Computed changes to a minibinder against UPF0235 protein KKD33_00175

The target was UPF0235 protein KKD33_00175 from Verrucomicrobiota bacterium.

Target sequence: MNWITATKTGVMLSVHACPRAAQDQVQGLHGDAVKIRLRAPPADGRANNALIAFLSRILDVPARHLIIVAGHSSRRKRVAIAGVTEAAVRAKLGL

Starting binder sequence: NKKKKKKKKEKEDEKSLEIVAFLALAAEIIENFLDEFTEEDYKIIMKKFKKYVKEIEDDPKMKNAVKNAKKQRKEFKEKYKEKKKKKQ

The two are predicted to dock like this:
Amino acid sequence: MNWITATKTGVMLSVHACPRAAQDQVQGLHGDAVKIRLRAPPADGRANNALIAFLSRILDVPARHLIIVAGHSSRRKRVAIAGVTEAAVRAKLGL
Amino acid sequence: NKKKKKKKKEKEDEKSLEIVAFLALAAEIIENFLDEFTEEDYKIIMKKFKKYVKEIEDDPKMKNAVKNAKKQRKEFKEKYKEKKKKKQ
């Protein structure tokens, strides 16, 4: 399984979220997911909100273009992003 | 005055495009990734559909987007219900 897949409307990411980190950071590829560190704690959707805010900022897309599709209560998440290409996402994430 | 009206229209058009993009992306995800959804994931996505429809439902320019969103939500409910039935 690939960590990024092009879709008709954008891309789908497989993300391994690591909350309670020292900083928000793309750590790199780990298996079939991109590992993303987040300062936010995991509770009450705070890590999820931080993930959306981080990706929105680093990819320069509106937050409404990002949806956590699966894994809201899991470290392993599927995130859909509208209005970007796979190439643009790879470039902005340094992958 | 003319500049103000044009700027306001561009902001509204941008918001509309964002919501339409979200709805199109959500439909594609539902079609292709439904098997990965837990019940929690389903509830959260349905809540986002409801939220975004509420943000545009009173704007006459968004009438078609609202109609499409309601149709997609109905189709999602039907597909998810079939998934649960199949598991039983």

All structures and effects on binding were predicted computationally, not measured.

1. The first candidate carried I44S+I45K+Y52D in helix 2. In the parent, Ile44 rested against target His72, Ile45 against target Val69, and Tyr52 grazed target Arg64. The candidate was predicted to underperform the parent in binding. It found no reliable placement on the target, perhaps because three hydrophobic side chains had become polar or charged at once.

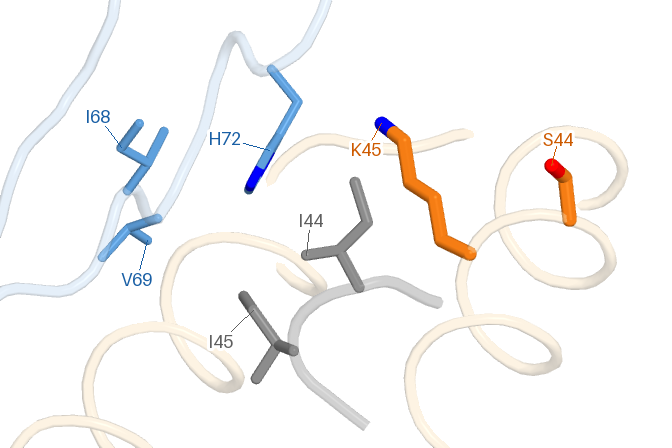
I45K and I44S overlaid on the parent's pose near target Ile68, Val69 and His72, with old side chains gray, new ones orange and target residues blue. In every panel, a dashed line is a polar contact in that particular model; a bond that most other predictions lack is treated as absent in the text.

2. F33Y+Y52L replaced Phe33, which contacted target Met12 and Arg78, and Tyr52, at the fringe of target Arg64. The pair was neutral for predicted binding and was not kept. Tyr33 retained Met12, Leu52 had no persistent partner, and binder Phe22 gained contact with target Arg64, His65 and Leu66. Small gains and losses may have cancelled.

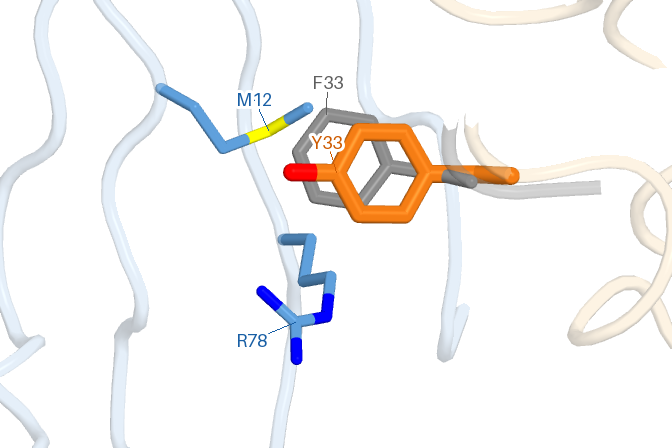
F33Y with target Met12 and Arg78.

3. L17S changed a helix 1 leucine that had no lasting contact with the target. The complex was predicted to be more stable, and this candidate became the parent. Ser17 also stayed clear of the target. Binder Phe22 gained target Arg64, while contacts with target His65, Thr7 and Arg78 were lost elsewhere; these shifts did not explain the gain.

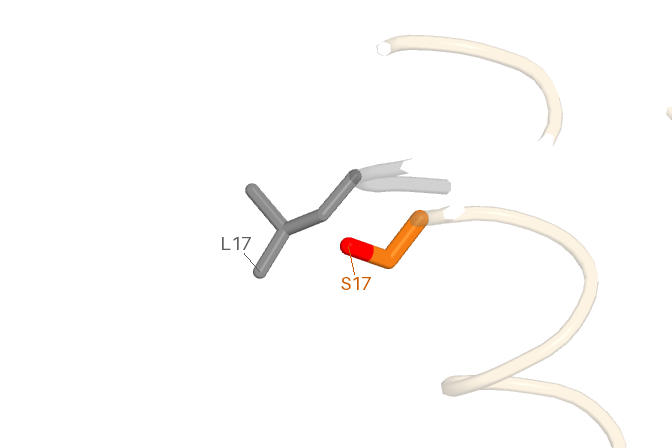
L17S, with no target residue near enough to be drawn.

4. E55R reversed the charge of Glu55 in helix 2, which formed a salt bridge with target Arg64. According to the model, binding decreased sharply, and the change was discarded. No dependable pose remained. Exchanging an attraction for repulsion between two arginines was the likely cause.

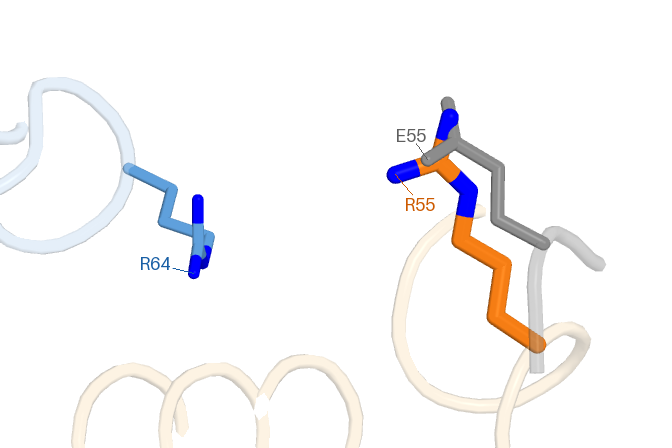
E55R with target Arg64.

5. In E18Q+I19W+D41V, the original Glu18 lay against target Pro62 and formed a salt bridge with Arg64, which binder Ile19 only brushed. Binder Asp41 contacted target Ala70 and His72 and hydrogen-bonded to the Gly71 and His72 backbone and the His72 side chain. The candidate fell far short of the parent in predicted binding. Its placement was uncertain. Valine's side chain cannot make Asp41's hydrogen bonds, a plausible cause, although the lost charge or bulky tryptophan could have contributed.

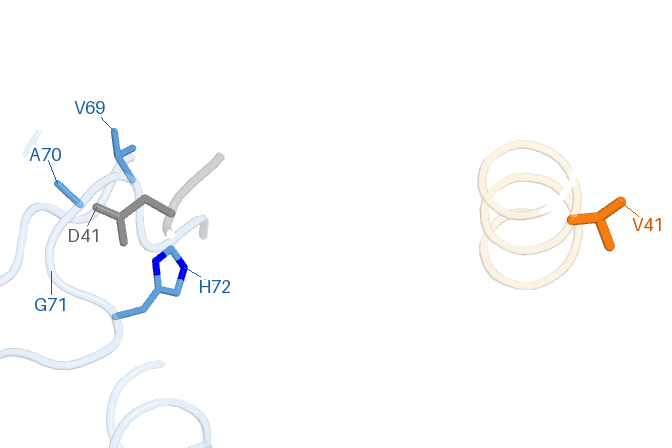
D41V overlaid on the parent's pose beside target Val69, Ala70, Gly71 and His72.

6. A21L+F22V altered neighbors in helix 1: Ala21 touched target His65, and Phe22 lay on target Arg64 and Ile67. Together they were a predicted improvement for binding and were carried forward. Leu21 reached target Ala82, and Val22 contacted His65 and Ile67, though packing against Arg64 diminished. The longer side chain at 21 may have covered more hydrophobic surface, but neither change was tested alone.

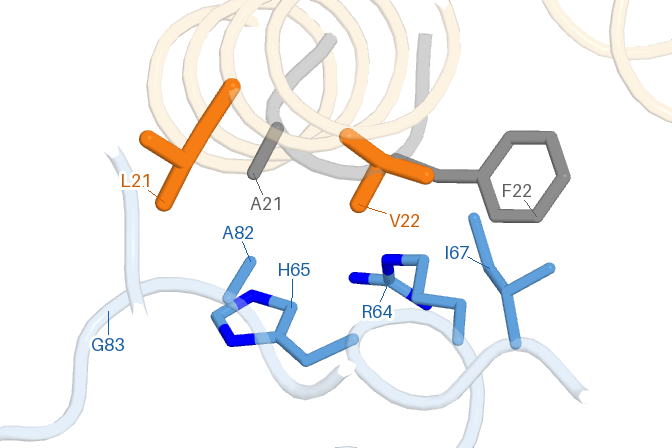
F22V and A21L with target Arg64, His65, Ile67, Ala82 and Gly83.

7. I44Q+I45N replaced Ile44, which leaned on target His72, and Ile45, by now only marginally in touch with target Ile67. The modelled complex was more stable, and both changes were kept. Gln44 preserved the His72 contact, while Asn45 hydrogen-bonded to the backbone of target Val69. An amide probably suited the exposed backbone of this strand, and unlike candidate 1, this one added no charge and retained Tyr52.

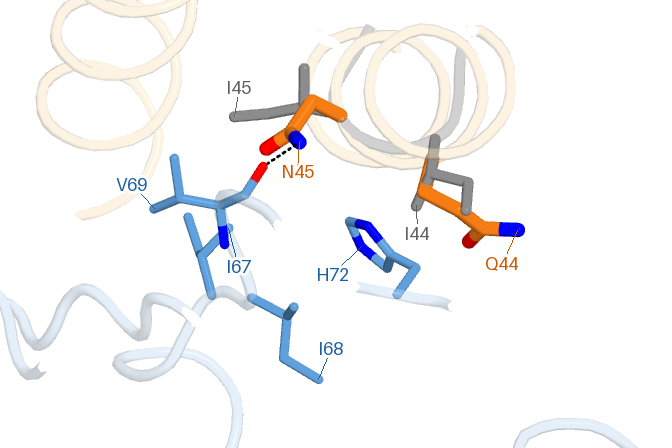
I45N and I44Q with target Ile67, Ile68, Val69 and His72.

8. L21M+A26M+F33Y lay along helix 1, where Leu21 contacted target Ala82, Ala26 skimmed Ile67, and Phe33 met Met12, Val69 and Arg78. The model indicated increased binding, making this the next parent. Met21 spanned target His65, Ala82 and Gly83, Met26 settled on Ile67, and Tyr33 kept the same partners. The flexible methionines may have filled the interface better, although credit could not be divided among the changes.

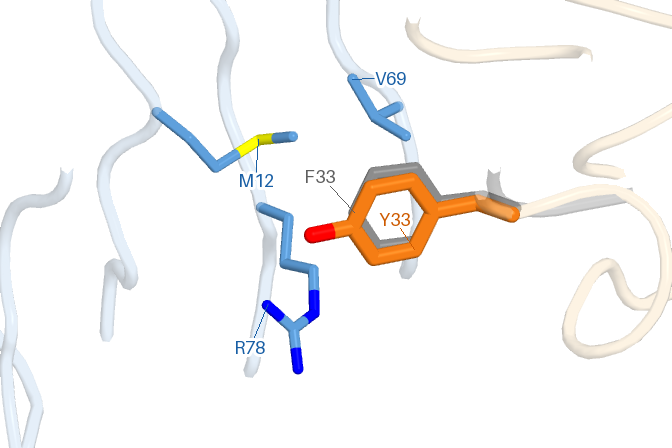
F33Y with target Met12, Val69 and Arg78.

9. L25Q+N45I+K79A removed Leu25, seated on target Ala80, Ile81 and Ala82; Asn45, bonded to the target Val69 backbone; and Lys79, a helix 3 residue without a regular target partner. In predicted binding, the candidate greatly underperformed the parent and was dropped. Gln25 bonded to the target His65 backbone and touched Ile67 and Ala82, Ile45 merely rested on Val69, and Ala79 made no stable contact. A polar group on a hydrophobic patch and the loss of Asn45's hydrogen bond probably both mattered.

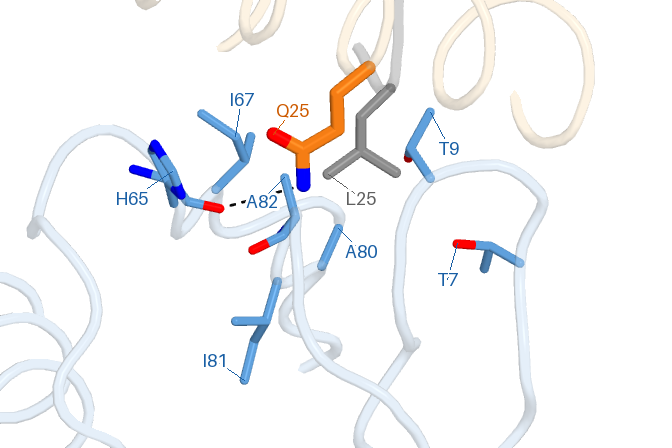
L25Q with target Thr7, Thr9, His65, Ile67, Ala80, Ile81 and Ala82.

10. E18R+L25Q replaced Glu18, which paired with target Arg64 and touched His65, along with Leu25 on the target's Ala80–Ala82 stretch. The combination was a setback for computed binding and was not retained. Arg18 had no persistent contact, and Gln25 touched only target Ile67. Repulsion from Arg64 and poorer hydrophobic packing were both plausible reasons.

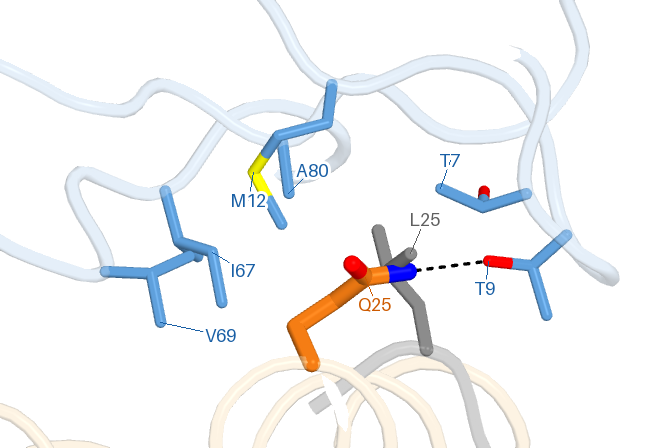
L25Q, with the parent overlaid on the new pose, near target Thr7, Thr9, Met12, Ile67, Val69 and Ala80.

11. E40M+D41N+Y52W changed Glu40, on the margin of target His72 and Ser73; Asp41, hydrogen-bonded to target Gly71 and His72; and Tyr52, which contacted target Arg64 and bonded to its backbone. The complex was expected to be much less stable, so the parent stood. Met40 remained peripheral, Asn41 kept the His72 bonds but lost that to Gly71, and Trp52 touched Arg64 without a hydrogen bond. The loop may need a carboxylate to accept its backbone NH groups, though the change at 52 could share the blame.

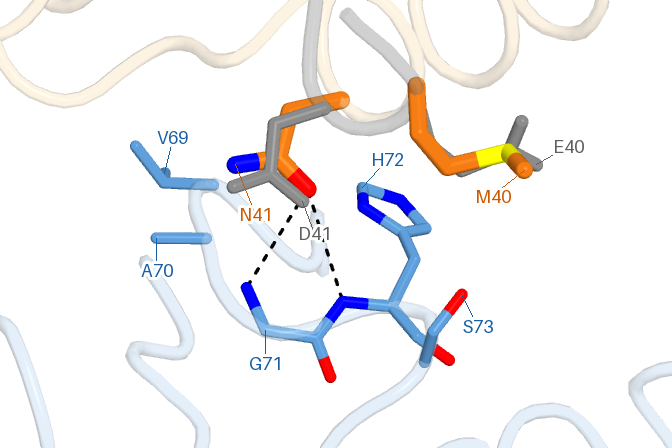
D41N and E40M with target Val69, Ala70, Gly71, His72 and Ser73.

12. E40Q removed the charge from Glu40, which only just reached target His72 and Ser73. Modelled binding was essentially unaffected, and the change was not adopted. Gln40 contacted His72 and hydrogen-bonded to Ser73. An exposed bond of this kind probably offered little over one with water.

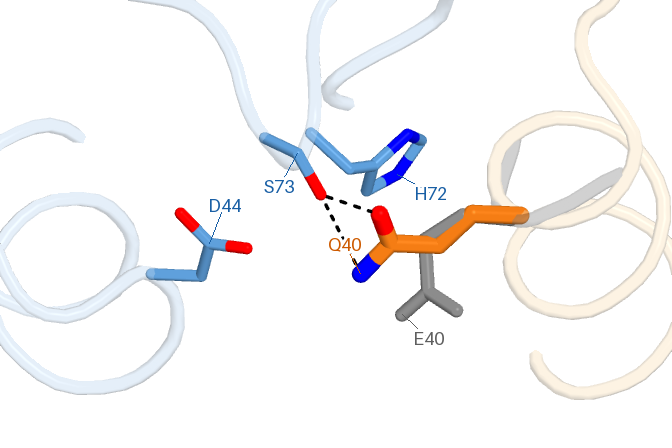
E40Q with target Asp44, His72 and Ser73.

13. K15Q+E18M+E40S replaced Lys15, which grazed target Arg64; Glu18, which bridged to Arg64 and touched His65; and the peripheral Glu40. The candidate was predicted to bind less well than the parent and was set aside. Gln15 had no lasting contact, Met18 kept only target His65, and Ser40 stayed marginal. Losing a polar partner for Arg64 at position 18 may have been responsible, even though binder Glu55 regained its salt bridge there.

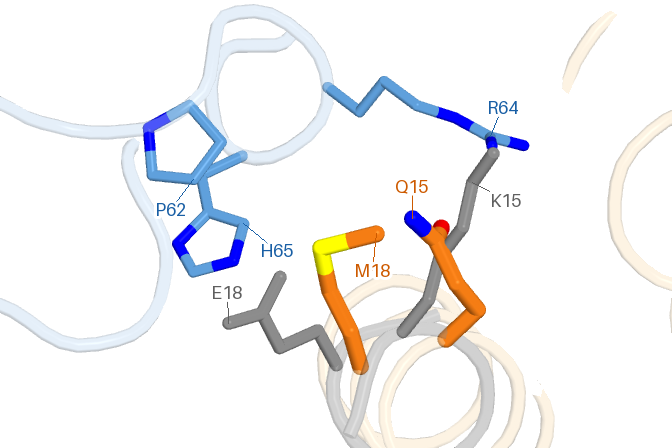
E18M and K15Q with target Pro62, Arg64 and His65.

14. E18Q alone converted Glu18, the partner of target Arg64 and His65, into its amide. It proved neutral for predicted binding, and the parent was retained. Gln18 hydrogen-bonded to Arg64 and still touched His65. A hydrogen bond could apparently replace the salt bridge, which suggested that the other changes had caused the loss in candidate 5.

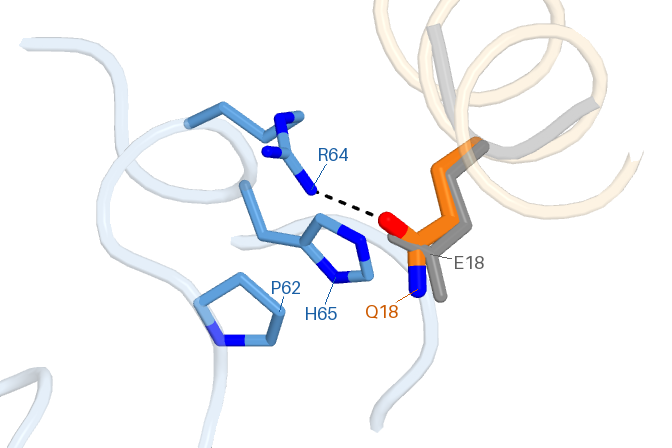
E18Q with target Pro62, Arg64 and His65.

15. D41V+Q44Y replaced Asp41, with its hydrogen bonds to target Gly71 and His72, and Gln44, which lay against His72. The computed complex was far less stable, and neither change was kept. Tyr44 maintained the His72 contact, but Val41 only touched target Ala70. Loss of the loop hydrogen bonds was the likeliest reason, consistent with candidates 5 and 11, although position 41 was never changed alone.

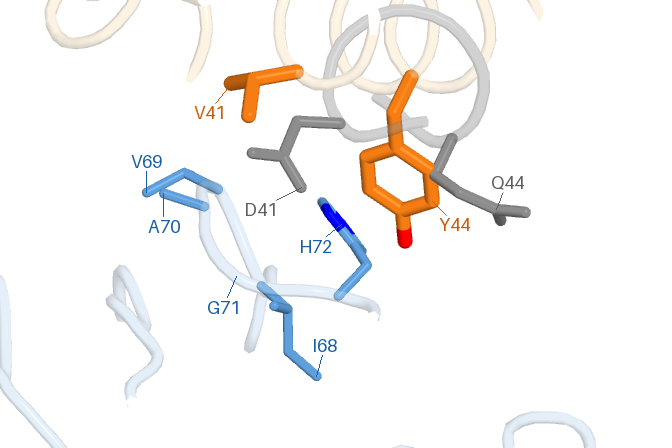
D41V and Q44Y with target Ile68, Val69, Ala70, Gly71 and His72.

16. V22F restored the starting residue in place of Val22, which contacted target His65 and Ile67. According to the model, binding increased, and this candidate became the parent. Phe22 lay on Ile67, while binder Lys15 and Glu18 packed against target Arg64, and Glu18 also against Pro62. The larger ring may have seated this part of helix 1 better. In hindsight, the gain in candidate 6 may have come from position 21, though the surrounding residues had since changed.

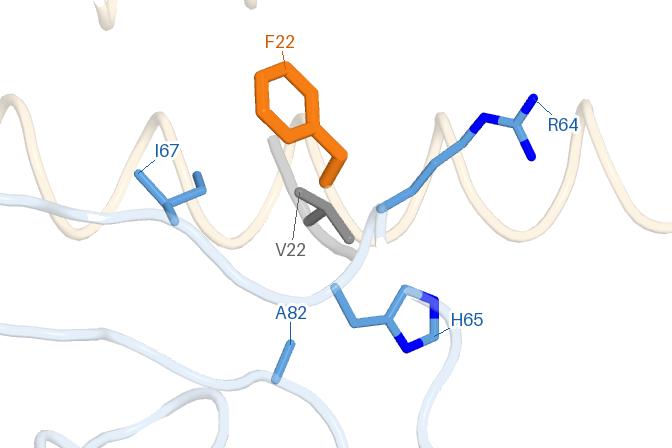
V22F with target Arg64, His65, Ile67 and Ala82.

17. I29A shortened Ile29, which covered target Ile67 and Val69 from helix 1. The candidate underperformed the parent in predicted binding and was rejected. Ala29 reached only Val69, and several contacts with target Pro62 and Arg64 lapsed while others formed farther along the binder. A methyl group was probably too small to fill this hydrophobic site.

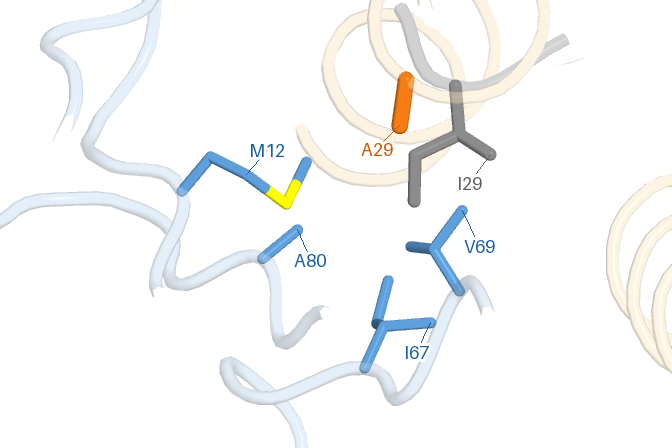
I29A with target Met12, Ile67, Val69 and Ala80.

18. E40N placed a shorter, uncharged residue where Glu40 skirted target His72 and Ser73. The change was predicted to be neutral for binding and was not carried forward. Asn40 hydrogen-bonded to Ser73, but as with glutamine, a new bond at this edge seemed to add little.

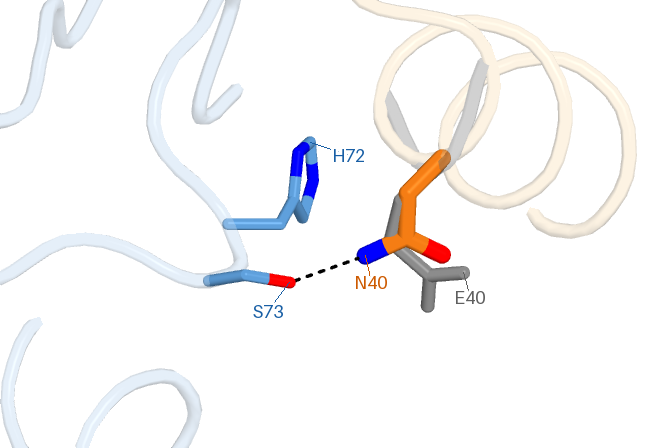
E40N with target His72 and Ser73.

19. L25A+F37V+K50D replaced Leu25, on target Ile67, Ala80 and Ala82; the loop residue Phe37, on target Val69; and Lys50, which had no consistent target contact. The modelled complex was less stable, leaving the parent in place. The binder shifted, with Ala25 only brushing target Met12, Val69 and Ala80, and neither Val37 nor Asp50 holding a contact. Shrinking two hydrophobic side chains probably loosened the fit against the target's strands.

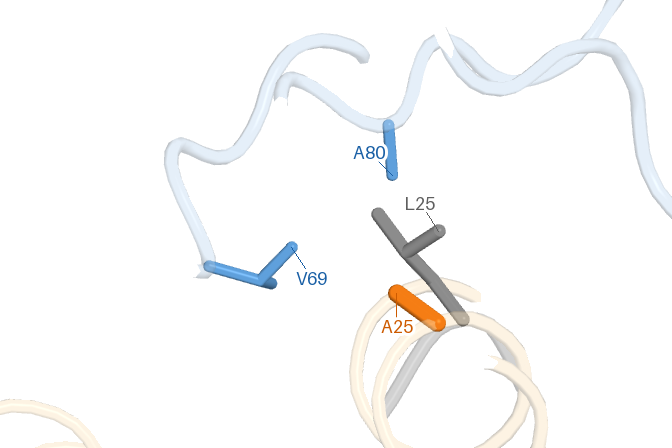
L25A, with the parent overlaid on the new pose, near target Val69 and Ala80.

The best design overall was candidate 16, which carried L17S+A21M+A26M+F33Y+I44Q+I45N relative to the start. It was predicted to bind far better than the starting binder, with a confidently modelled interface.

Final binder sequence: NKKKKKKKKEKEDEKSSEIVMFLALMAEIIENYLDEFTEEDYKQNMKKFKKYVKEIEDDPKMKNAVKNAKKQRKEFKEKYKEKKKKKQ

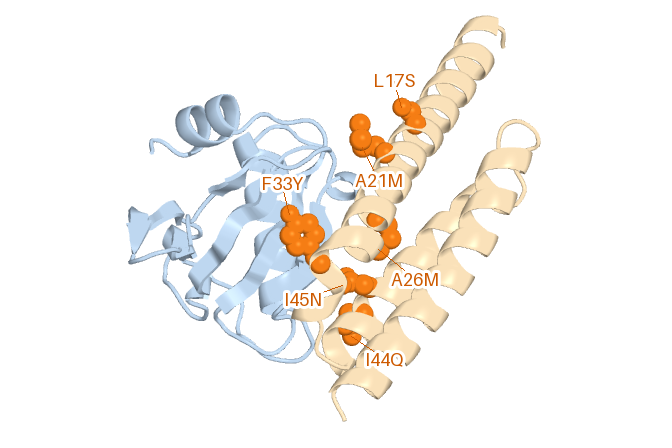
The final complex, with the target pale blue, the binder pale orange and side chains differing from the start as orange spheres.

The predictions favored a binder that laid sizeable hydrophobic side chains across the target's strands: Met21 on His65 and Ala82, Phe22 on Ile67, Leu25 on Ile67, Ala80 and Ala82, Ile29 on Ile67 and Val69, Tyr33 on Met12, and Phe37 on Val69. Single changes supported bulk at binder positions 22 and 29. Every candidate with a small or polar residue at 25 fared worse, though always with other changes present.

Around this core, the models favored specific polar partners. Binder Asp41 held the target's Gly71–His72 loop, and all candidates replacing it, even with asparagine, lost heavily. Binder Asn45 hydrogen-bonded to the backbone of target Ile68 and Val69. Target Arg64 was best served by glutamate at binder position 55 and glutamate or glutamine at 18; arginine at those positions was disfavored, most clearly at 55. Binder Glu28 bonded to target Lys8 and Thr9, and binder Glu36 paired with target Arg78, but neither was varied. Binder position 40 tolerated either amide without benefit. The predictions thus argued against shrinking the hydrophobic core, giving up the backbone hydrogen bonds, or adding positive charge facing target Arg64.